Tuning an antibody against a bacterial orphan protein

The target was an orphan protein from bacteria, or possibly one domain of it. The site spanned strands, loops and helices, mixing acidic and polar side chains with a few hydrophobic ones.

Target sequence: MKKTIALTHPKIKTARLVDSIKHDIKKYLGRERRKALPEGTDYWTFDCQFGATQETAVEVFTSEINKKIDEAVEQELTGFYVEILARAAAHKPKTDTTQND

Starting antibody variable domains: VH: EVQLVESGGGLVKPGGSLRLSCAASGFTFSDYRMHWVRQTPEKRLEWVATISQSGHRTYFPDSVKGRFTISRDNAKNSLYLQMNSLRAEDTAVYYCARWRTEIGRRLEQYFDVWGQGTTVTVSS VL: DIVMTQTPLSLSVTPGQPASISCKSSQRLVYSDGNSFLNWYLQKPGQSPQLLIYYASKRASGVPDRFSGSGSGTDFTLKISRVEAEDVGVYYCMQFLQFPFTFGGGTKVEIK

A model of the two together, with the target as the first chain:
Amino acid sequence: MKKTIALTHPKIKTARLVDSIKHDIKKYLGRERRKALPEGTDYWTFDCQFGATQETAVEVFTSEINKKIDEAVEQELTGFYVEILARAAAHKPKTDTTQND
Amino acid sequence: EVQLVESGGGLVKPGGSLRLSCAASGFTFSDYRMHWVRQTPEKRLEWVATISQSGHRTYFPDSVKGRFTISRDNAKNSLYLQMNSLRAEDTAVYYCARWRTEIGRRLEQYFDVWGQGTTVTVSS
Amino acid sequence: DIVMTQTPLSLSVTPGQPASISCKSSQRLVYSDGNSFLNWYLQKPGQSPQLLIYYASKRASGVPDRFSGSGSGTDFTLKISRVEAEDVGVYYCMQFLQFPFTFGGGTKVEIK
Repeated sequence: MKKTIALTHPKIKTARLVDSIKHDIKKYLGRERRKALPEGTDYWTFDCQFGATQETAVEVFTSEINKKIDEAVEQELTGFYVEILARAAAHKPKTDTTQND
Repeated sequence: EVQLVESGGGLVKPGGSLRLSCAASGFTFSDYRMHWVRQTPEKRLEWVATISQSGHRTYFPDSVKGRFTISRDNAKNSLYLQMNSLRAEDTAVYYCARWRTEIGRRLEQYFDVWGQGTTVTVSS
Repeated sequence: DIVMTQTPLSLSVTPGQPASISCKSSQRLVYSDGNSFLNWYLQKPGQSPQLLIYYASKRASGVPDRFSGSGSGTDFTLKISRVEAEDVGVYYCMQFLQFPFTFGGGTKVEIK
């Protein structure tokens, strides 16, 4: 998902609009987590970024997205960019030397 | 004290390669989007590359796309620029730069820290 | 690409006199929140660039109040109310609304 999302609507209050946006993101994450995993992978993780534009977005954890939306509303932004990309991941083998980073 | 130090510049022939490094200190390197910006002999500033905090997202202008690769090692607080198929127009001082973004209580988006630069000369 | 045009290319200023630098963009730089995605940087002799002004008009921390930025849309101005010896260098505007990020060609400020 790569989307610019409006935080204003001529007829819908911002709080209701925000609840709808958060709900749609939750549904998207649920659908992506239920997809069949490629061979050699154990779970779905997500690479998320959030900002005014794609060009200035910062990476965030999936758990931070709702907080970031609330902050954007507090700053009276009329929209935001969110990117949520699913990535199949594997646990590290226990027999390997752990080389972090 | 926040510091960025570039290295790896030098003289190279057209078609050659160089790898630039940027050592970061005094801040949590993995929290920041990082960039390379170059300054030509004519003193023009050109954005060259961007890398996300995790290193999973990279961005380039068309002038270097496909020739340059940006990477980072967050465990070593290091940023890299691999430059291949170098051309005379790539001659510049190369800066690494930290991008600051705040969209919560205070809106801030800018390059807030720059290194001292490393010089790349591409000449026959 | 958004083209950034700075004028003049250079300024020679008597100490204590004002200076004004123009930056024009080929496209509007106003984001949907009303902010202009334009920053000003100063590169003093022998130094790296440093931030002066962000969002067209906001002074960065530690920047003296003799520096001011203004403008909207496509036309932006940096003013120095009284030029001092430490203000010598090259001034750049930069847009960050879209990739590629682009800089103005620079304006060299010298003391006469």

All structures and binding changes here came from computer predictions, and none was measured. Antibody residues are labelled heavy or light, unlabelled residues belong to the target, and numbering runs sequentially along each chain.

The first mutant was heavy R57N/light F101R. Heavy Arg57, in CDR-H2, formed salt bridges with the target's Glu59 and Glu83, hydrogen-bonded to the Asp47 backbone and lay against Asp47 and Gln49. Light Phe101, in CDR-L3, rested on Glu55. Predicted affinity fell below that of the start, which remained the working design. No reliable pose emerged, but a neutral asparagine cannot make salt bridges, which may have contributed.

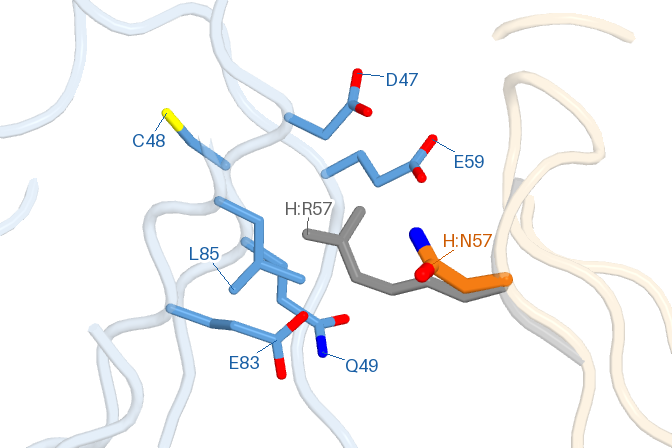
Heavy R57N overlaid on the earlier pose, with the old side chain gray, the new one orange and target residues, including Asp47, Glu59 and Glu83, blue. In every panel, a dashed line is a polar contact in that particular model; the text follows the consensus of the predictions, so the two can differ.

Next came heavy Q53K/light L97N. Heavy Gln53, in CDR-H2, lay against Glu59 and hydrogen-bonded to its backbone, while light Leu97, in CDR-L3, only grazed Thr53 and Glu55. The pair was a predicted loss for binding. Lysine beside a glutamate might look attractive, but the modelled complex was too uncertain to explain the result.

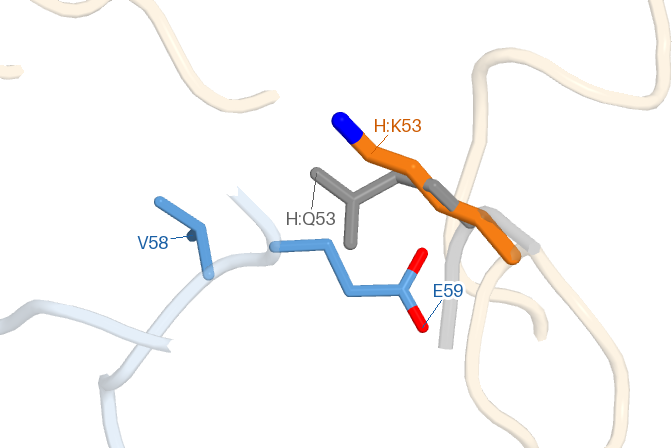
Heavy Q53K beside Val58 and Glu59.

In heavy R33K/light F99Y, both swaps were conservative. Heavy Arg33, in CDR-H1, hydrogen-bonded to Gln49 and the backbones of Glu55 and Ala57. Light Phe99, in CDR-L3, touched Glu55 and bonded to it through its own backbone. Bearing these swaps, the antibody was predicted to bind about as strongly, and they were not kept. Heavy Lys33 retained the backbone bonds but lost Gln49, light Tyr99 touched Glu55 without the hydrogen bond, and light Phe37 left Ala52. Preserving a positive donor and an aromatic ring was apparently enough.

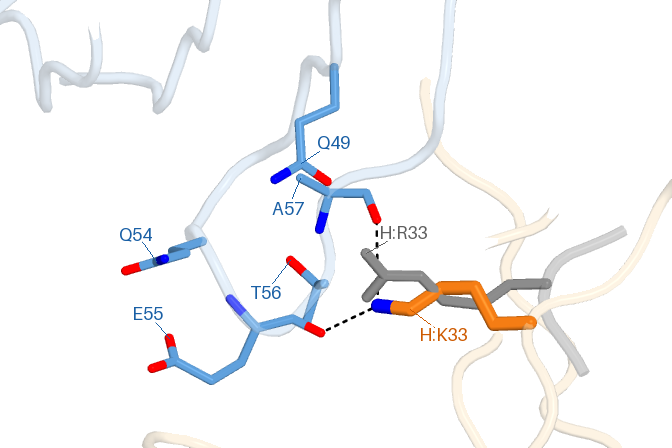
Heavy R33K with Gln49, Glu55 and Ala57.

Heavy R57V/light F99R replaced the arginine bridging Glu59 and Glu83, along with a ring on Glu55. According to the model, this likely diminished binding. The new contacts were unresolved, though either lost salt bridges or lost aromatic packing could account for the drop.

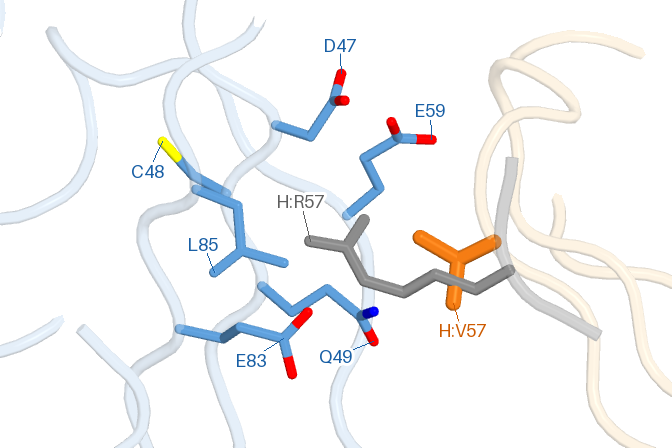
Heavy R57V with Asp47, Gln49, Glu59 and Glu83.

Heavy H56S/light Y31L changed a CDR-H2 histidine that hydrogen-bonded to Asp47, and a CDR-L1 tyrosine that covered Ala52 and Thr53 and bonded to the Ala52 backbone. The prediction was unfavorable. There was no dependable structure, and this mutant alone could not separate the two swaps.

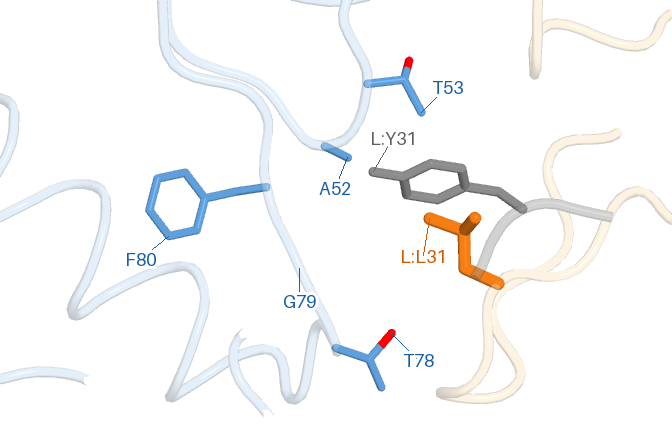
Light Y31L near Ala52, Thr53 and Thr78.

Heavy R33I, on its own, removed the arginine that bonded to Gln49 and the Glu55 and Ala57 backbones. With this swap, the antibody was expected to bind worse. Its placement was uncertain, but the earlier lysine suggested a reason: lysine can still donate hydrogen bonds to backbone carbonyls, whereas an isoleucine side chain cannot.

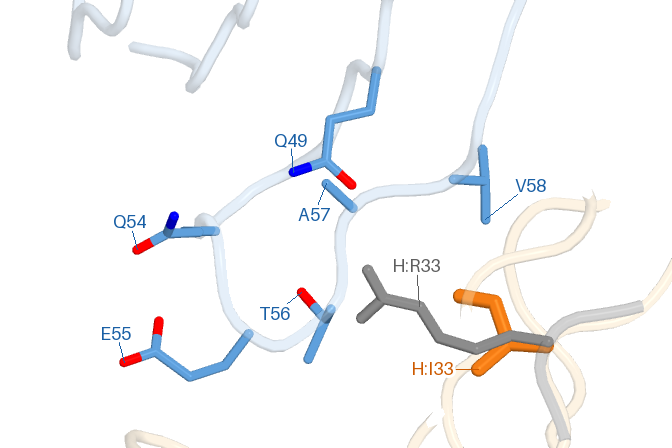
Heavy R33I overlaid on the earlier pose, with Gln49, Glu55 and Ala57.

Light D33T/F99D altered a CDR-L1 aspartate resting on Leu77 and a phenylalanine against Glu55. Computed affinity declined relative to the working design. No clear pose was available, but putting an acid where a ring had met a glutamate plausibly traded packing for repulsion.

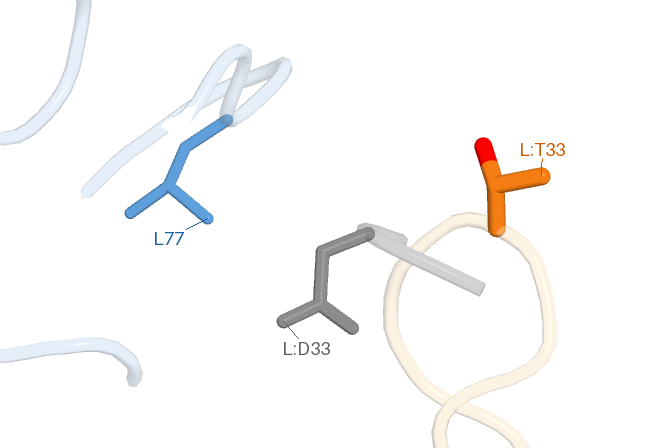
Light D33T overlaid on the earlier pose, beside Leu77.

Light L97E/F101L stayed within CDR-L3, where the leucine had brushed Thr53 and Glu55 and the phenylalanine had leaned on Glu55. This read as a loss for predicted binding. The geometry was unsettled, so negative charge near Glu55 and the missing ring both remained possible causes.

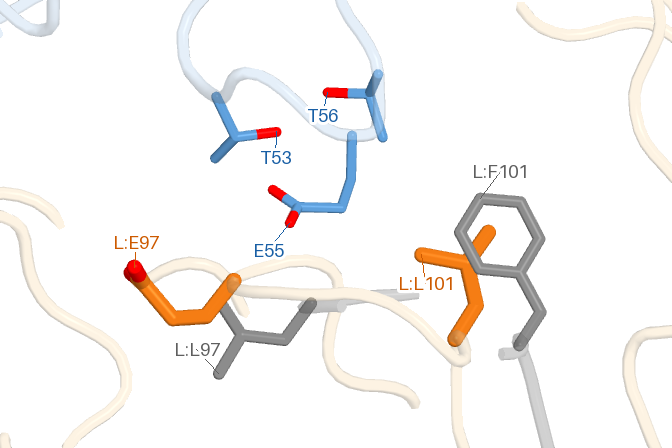
Light L97E/F101L with Thr53, Glu55 and Thr56.

Heavy S54N changed a CDR-H2 serine that hydrogen-bonded to Glu59 through both backbone and side chain. Carrying asparagine, the antibody was modelled to bind less strongly. Its contacts could not be assigned, but the larger amide may have fitted poorly where a short hydroxyl had reached the carboxylate.

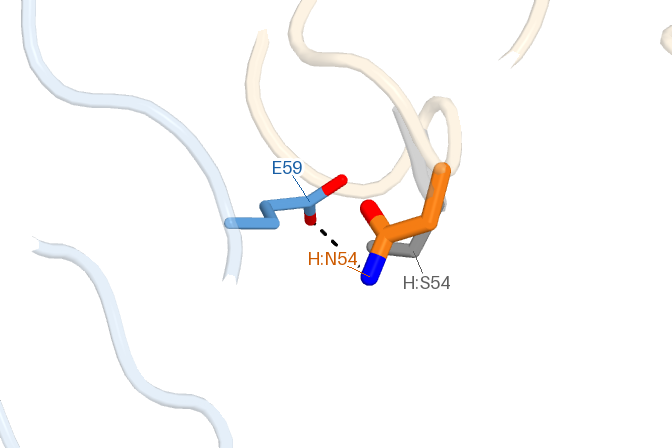
Heavy S54N beside Glu59.

Heavy S54G/light D33T removed that same hydroxyl from Glu59 and changed the aspartate on Leu77. The model indicated that binding likely weakened, and gave no trustworthy pose. Glycine cannot supply serine's side-chain bond, although the light swap may also have mattered.

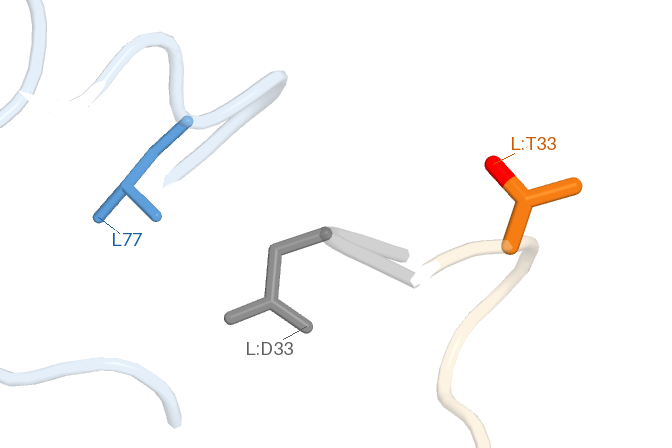
Light D33T and Leu77, shown on the earlier pose.

Heavy R57Y/light Q98D exchanged the arginine paired with Glu59 and Glu83, plus a CDR-L3 glutamine that skimmed Glu55. The computed effect was unfavorable, leaving the start as the working design. The arrangement was uncertain, but both swaps made the antibody more negative, probably a poor match for this acidic surface.

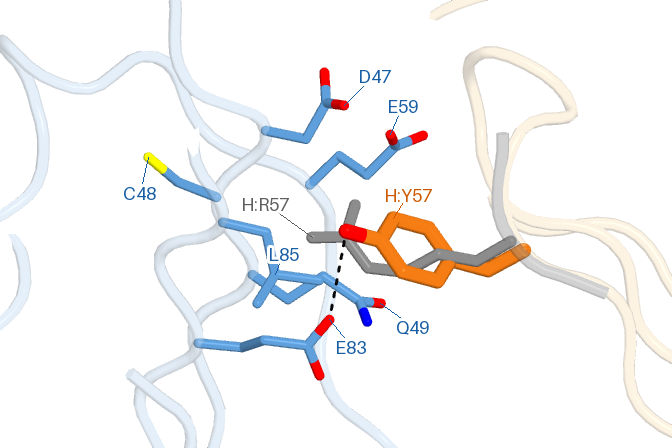
Heavy R57Y with Asp47, Glu59 and Glu83.

Heavy H56I/T101S replaced the histidine bonded to Asp47 and a CDR-H3 threonine touching Val58. With both made, the antibody was predicted to bind better, and this became the working design. Heavy Ile56 lay against Asp47, while heavy Ser101 hydrogen-bonded to the Thr56 backbone. Shedding a methyl may have let the hydroxyl reach a new partner, though either swap could have supplied the gain.

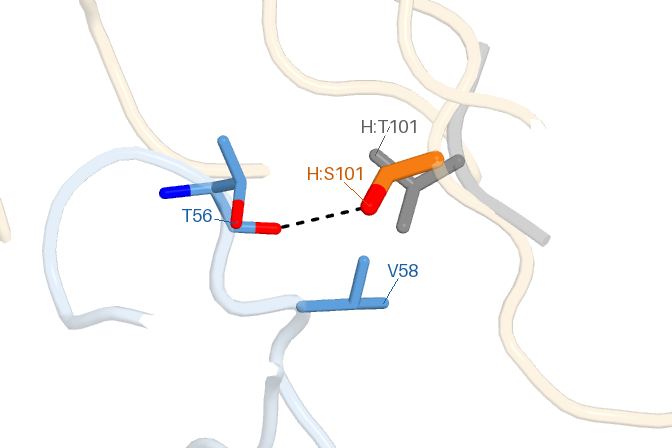
Heavy T101S with Thr56 and Val58.

On that background, heavy R57M/S101V changed the salt-bridging arginine and the serine now bonded to Thr56. Predicted affinity dropped sharply, and the mutant was set aside. No credible pose remained. Methionine lacks the charge and valine the hydroxyl, so polar contacts were probably lost at both positions.

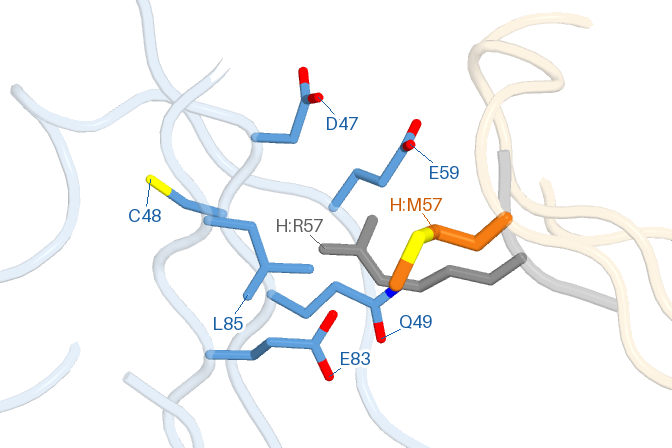
Heavy R57M with Asp47, Gln49, Glu59 and Glu83.

Heavy T58V/light Y31L involved a CDR-H2 threonine with no consistent target contact, and the tyrosine that covered Ala52 and Thr53 and by now bonded to the Ala52 and Gly79 backbones. The pair was a predicted gain and joined the working design. Heavy Val58 still made no stable contact, and light Leu31 only brushed Thr53. Elsewhere, heavy Ile103 met Glu71, light Asp33 met Thr78 and light Phe37 met Thr53. Heavy Arg33 lost its bonds to Gln49 and the Gln54 backbone, and heavy Gln109 its bond to Thr56.

The interface may have resettled, but the contacts did not clearly explain the gain. Light Y31L had also appeared in a losing mutant, so its partner swap or background evidently mattered.

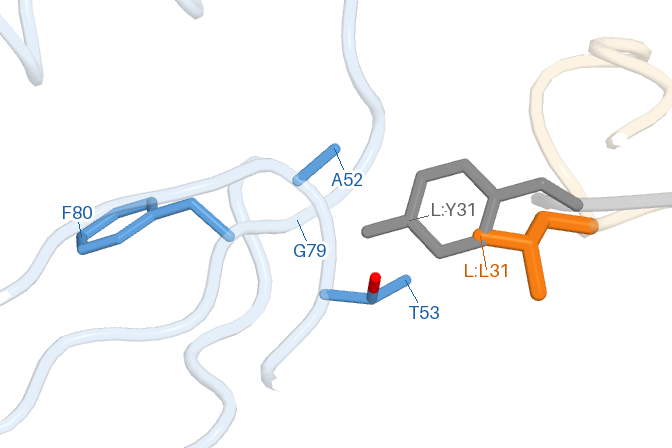
Light Y31L near Ala52, Thr53 and Gly79.

Heavy Q109A shortened a CDR-H3 glutamine lying against Thr56. With alanine there, the antibody was predicted to bind far more strongly, and the swap was kept. Heavy Ala109 still touched Thr56, now joined by heavy Trp99, while heavy Ile103 gained Ala72 and Leu77. The glutamine had already lost its hydrogen bond, and removing its bulk probably let the loop settle closer.

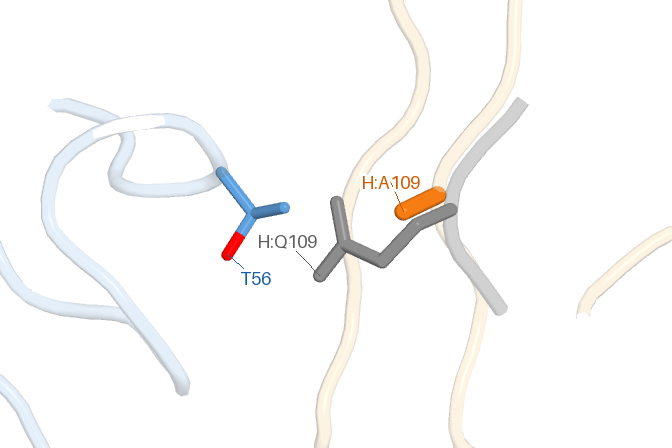
Heavy Q109A beside Thr56.

Heavy R105D/light D33T changed a CDR-H3 arginine whose backbone bonded to Gln75, and the aspartate that now touched Leu77 and Thr78 and bonded to the Thr78 backbone. By the model's account, binding likely diminished, so the working design stood. Heavy Asp105 kept the backbone bond, but light Thr33 scarcely reached Thr78. That lost grip could explain the decline, as could the charge reversal near an acidic site.

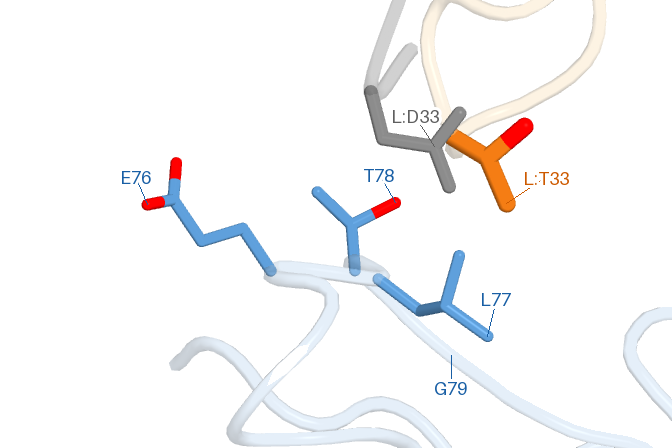
Light D33T with Glu76, Leu77, Thr78 and Gly79.

The best design carried heavy H56I/T58V/T101S/Q109A and light Y31L. Its predicted binding was far better than the start's, and its interface was modelled with confidence.

Its sequence: VH: EVQLVESGGGLVKPGGSLRLSCAASGFTFSDYRMHWVRQTPEKRLEWVATISQSGIRVYFPDSVKGRFTISRDNAKNSLYLQMNSLRAEDTAVYYCARWRSEIGRRLEAYFDVWGQGTTVTVSS VL: DIVMTQTPLSLSVTPGQPASISCKSSQRLVLSDGNSFLNWYLQKPGQSPQLLIYYASKRASGVPDRFSGSGSGTDFTLKISRVEAEDVGVYYCMQFLQFPFTFGGGTKVEIK

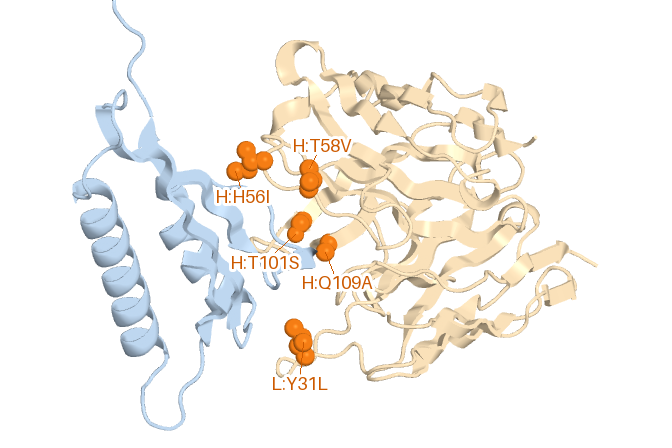
The whole final complex, with the target pale blue, the antibody pale orange and side chains that differ from the start as orange spheres.

The predictions favored positive charge and well-placed hydrogen-bond donors against the acidic part of the site. Heavy Arg57 bridged Glu59 and Glu83, while heavy Ser52, Gln53 and Ser54 surrounded Glu59. Heavy position 33 suited a long donor, arginine or apparently lysine, for the Glu55 and Ala57 backbones. Around Thr56, the preference was for small residues, most clearly heavy Ala109 and possibly heavy Ser101. Packing came from heavy Ile103 against a patch including Phe50, Ala72 and Leu77, from heavy Ile56 on Asp47, and from aromatic rings at light positions 99 and 101 on Glu55.

The predictions argued most directly against isoleucine at heavy position 33 and asparagine at heavy position 54. Replacing heavy Arg57, swapping light Asp33 for threonine and adding acids to CDR-L3 near Glu55 also looked worth avoiding, though those changes were only ever tested alongside another swap.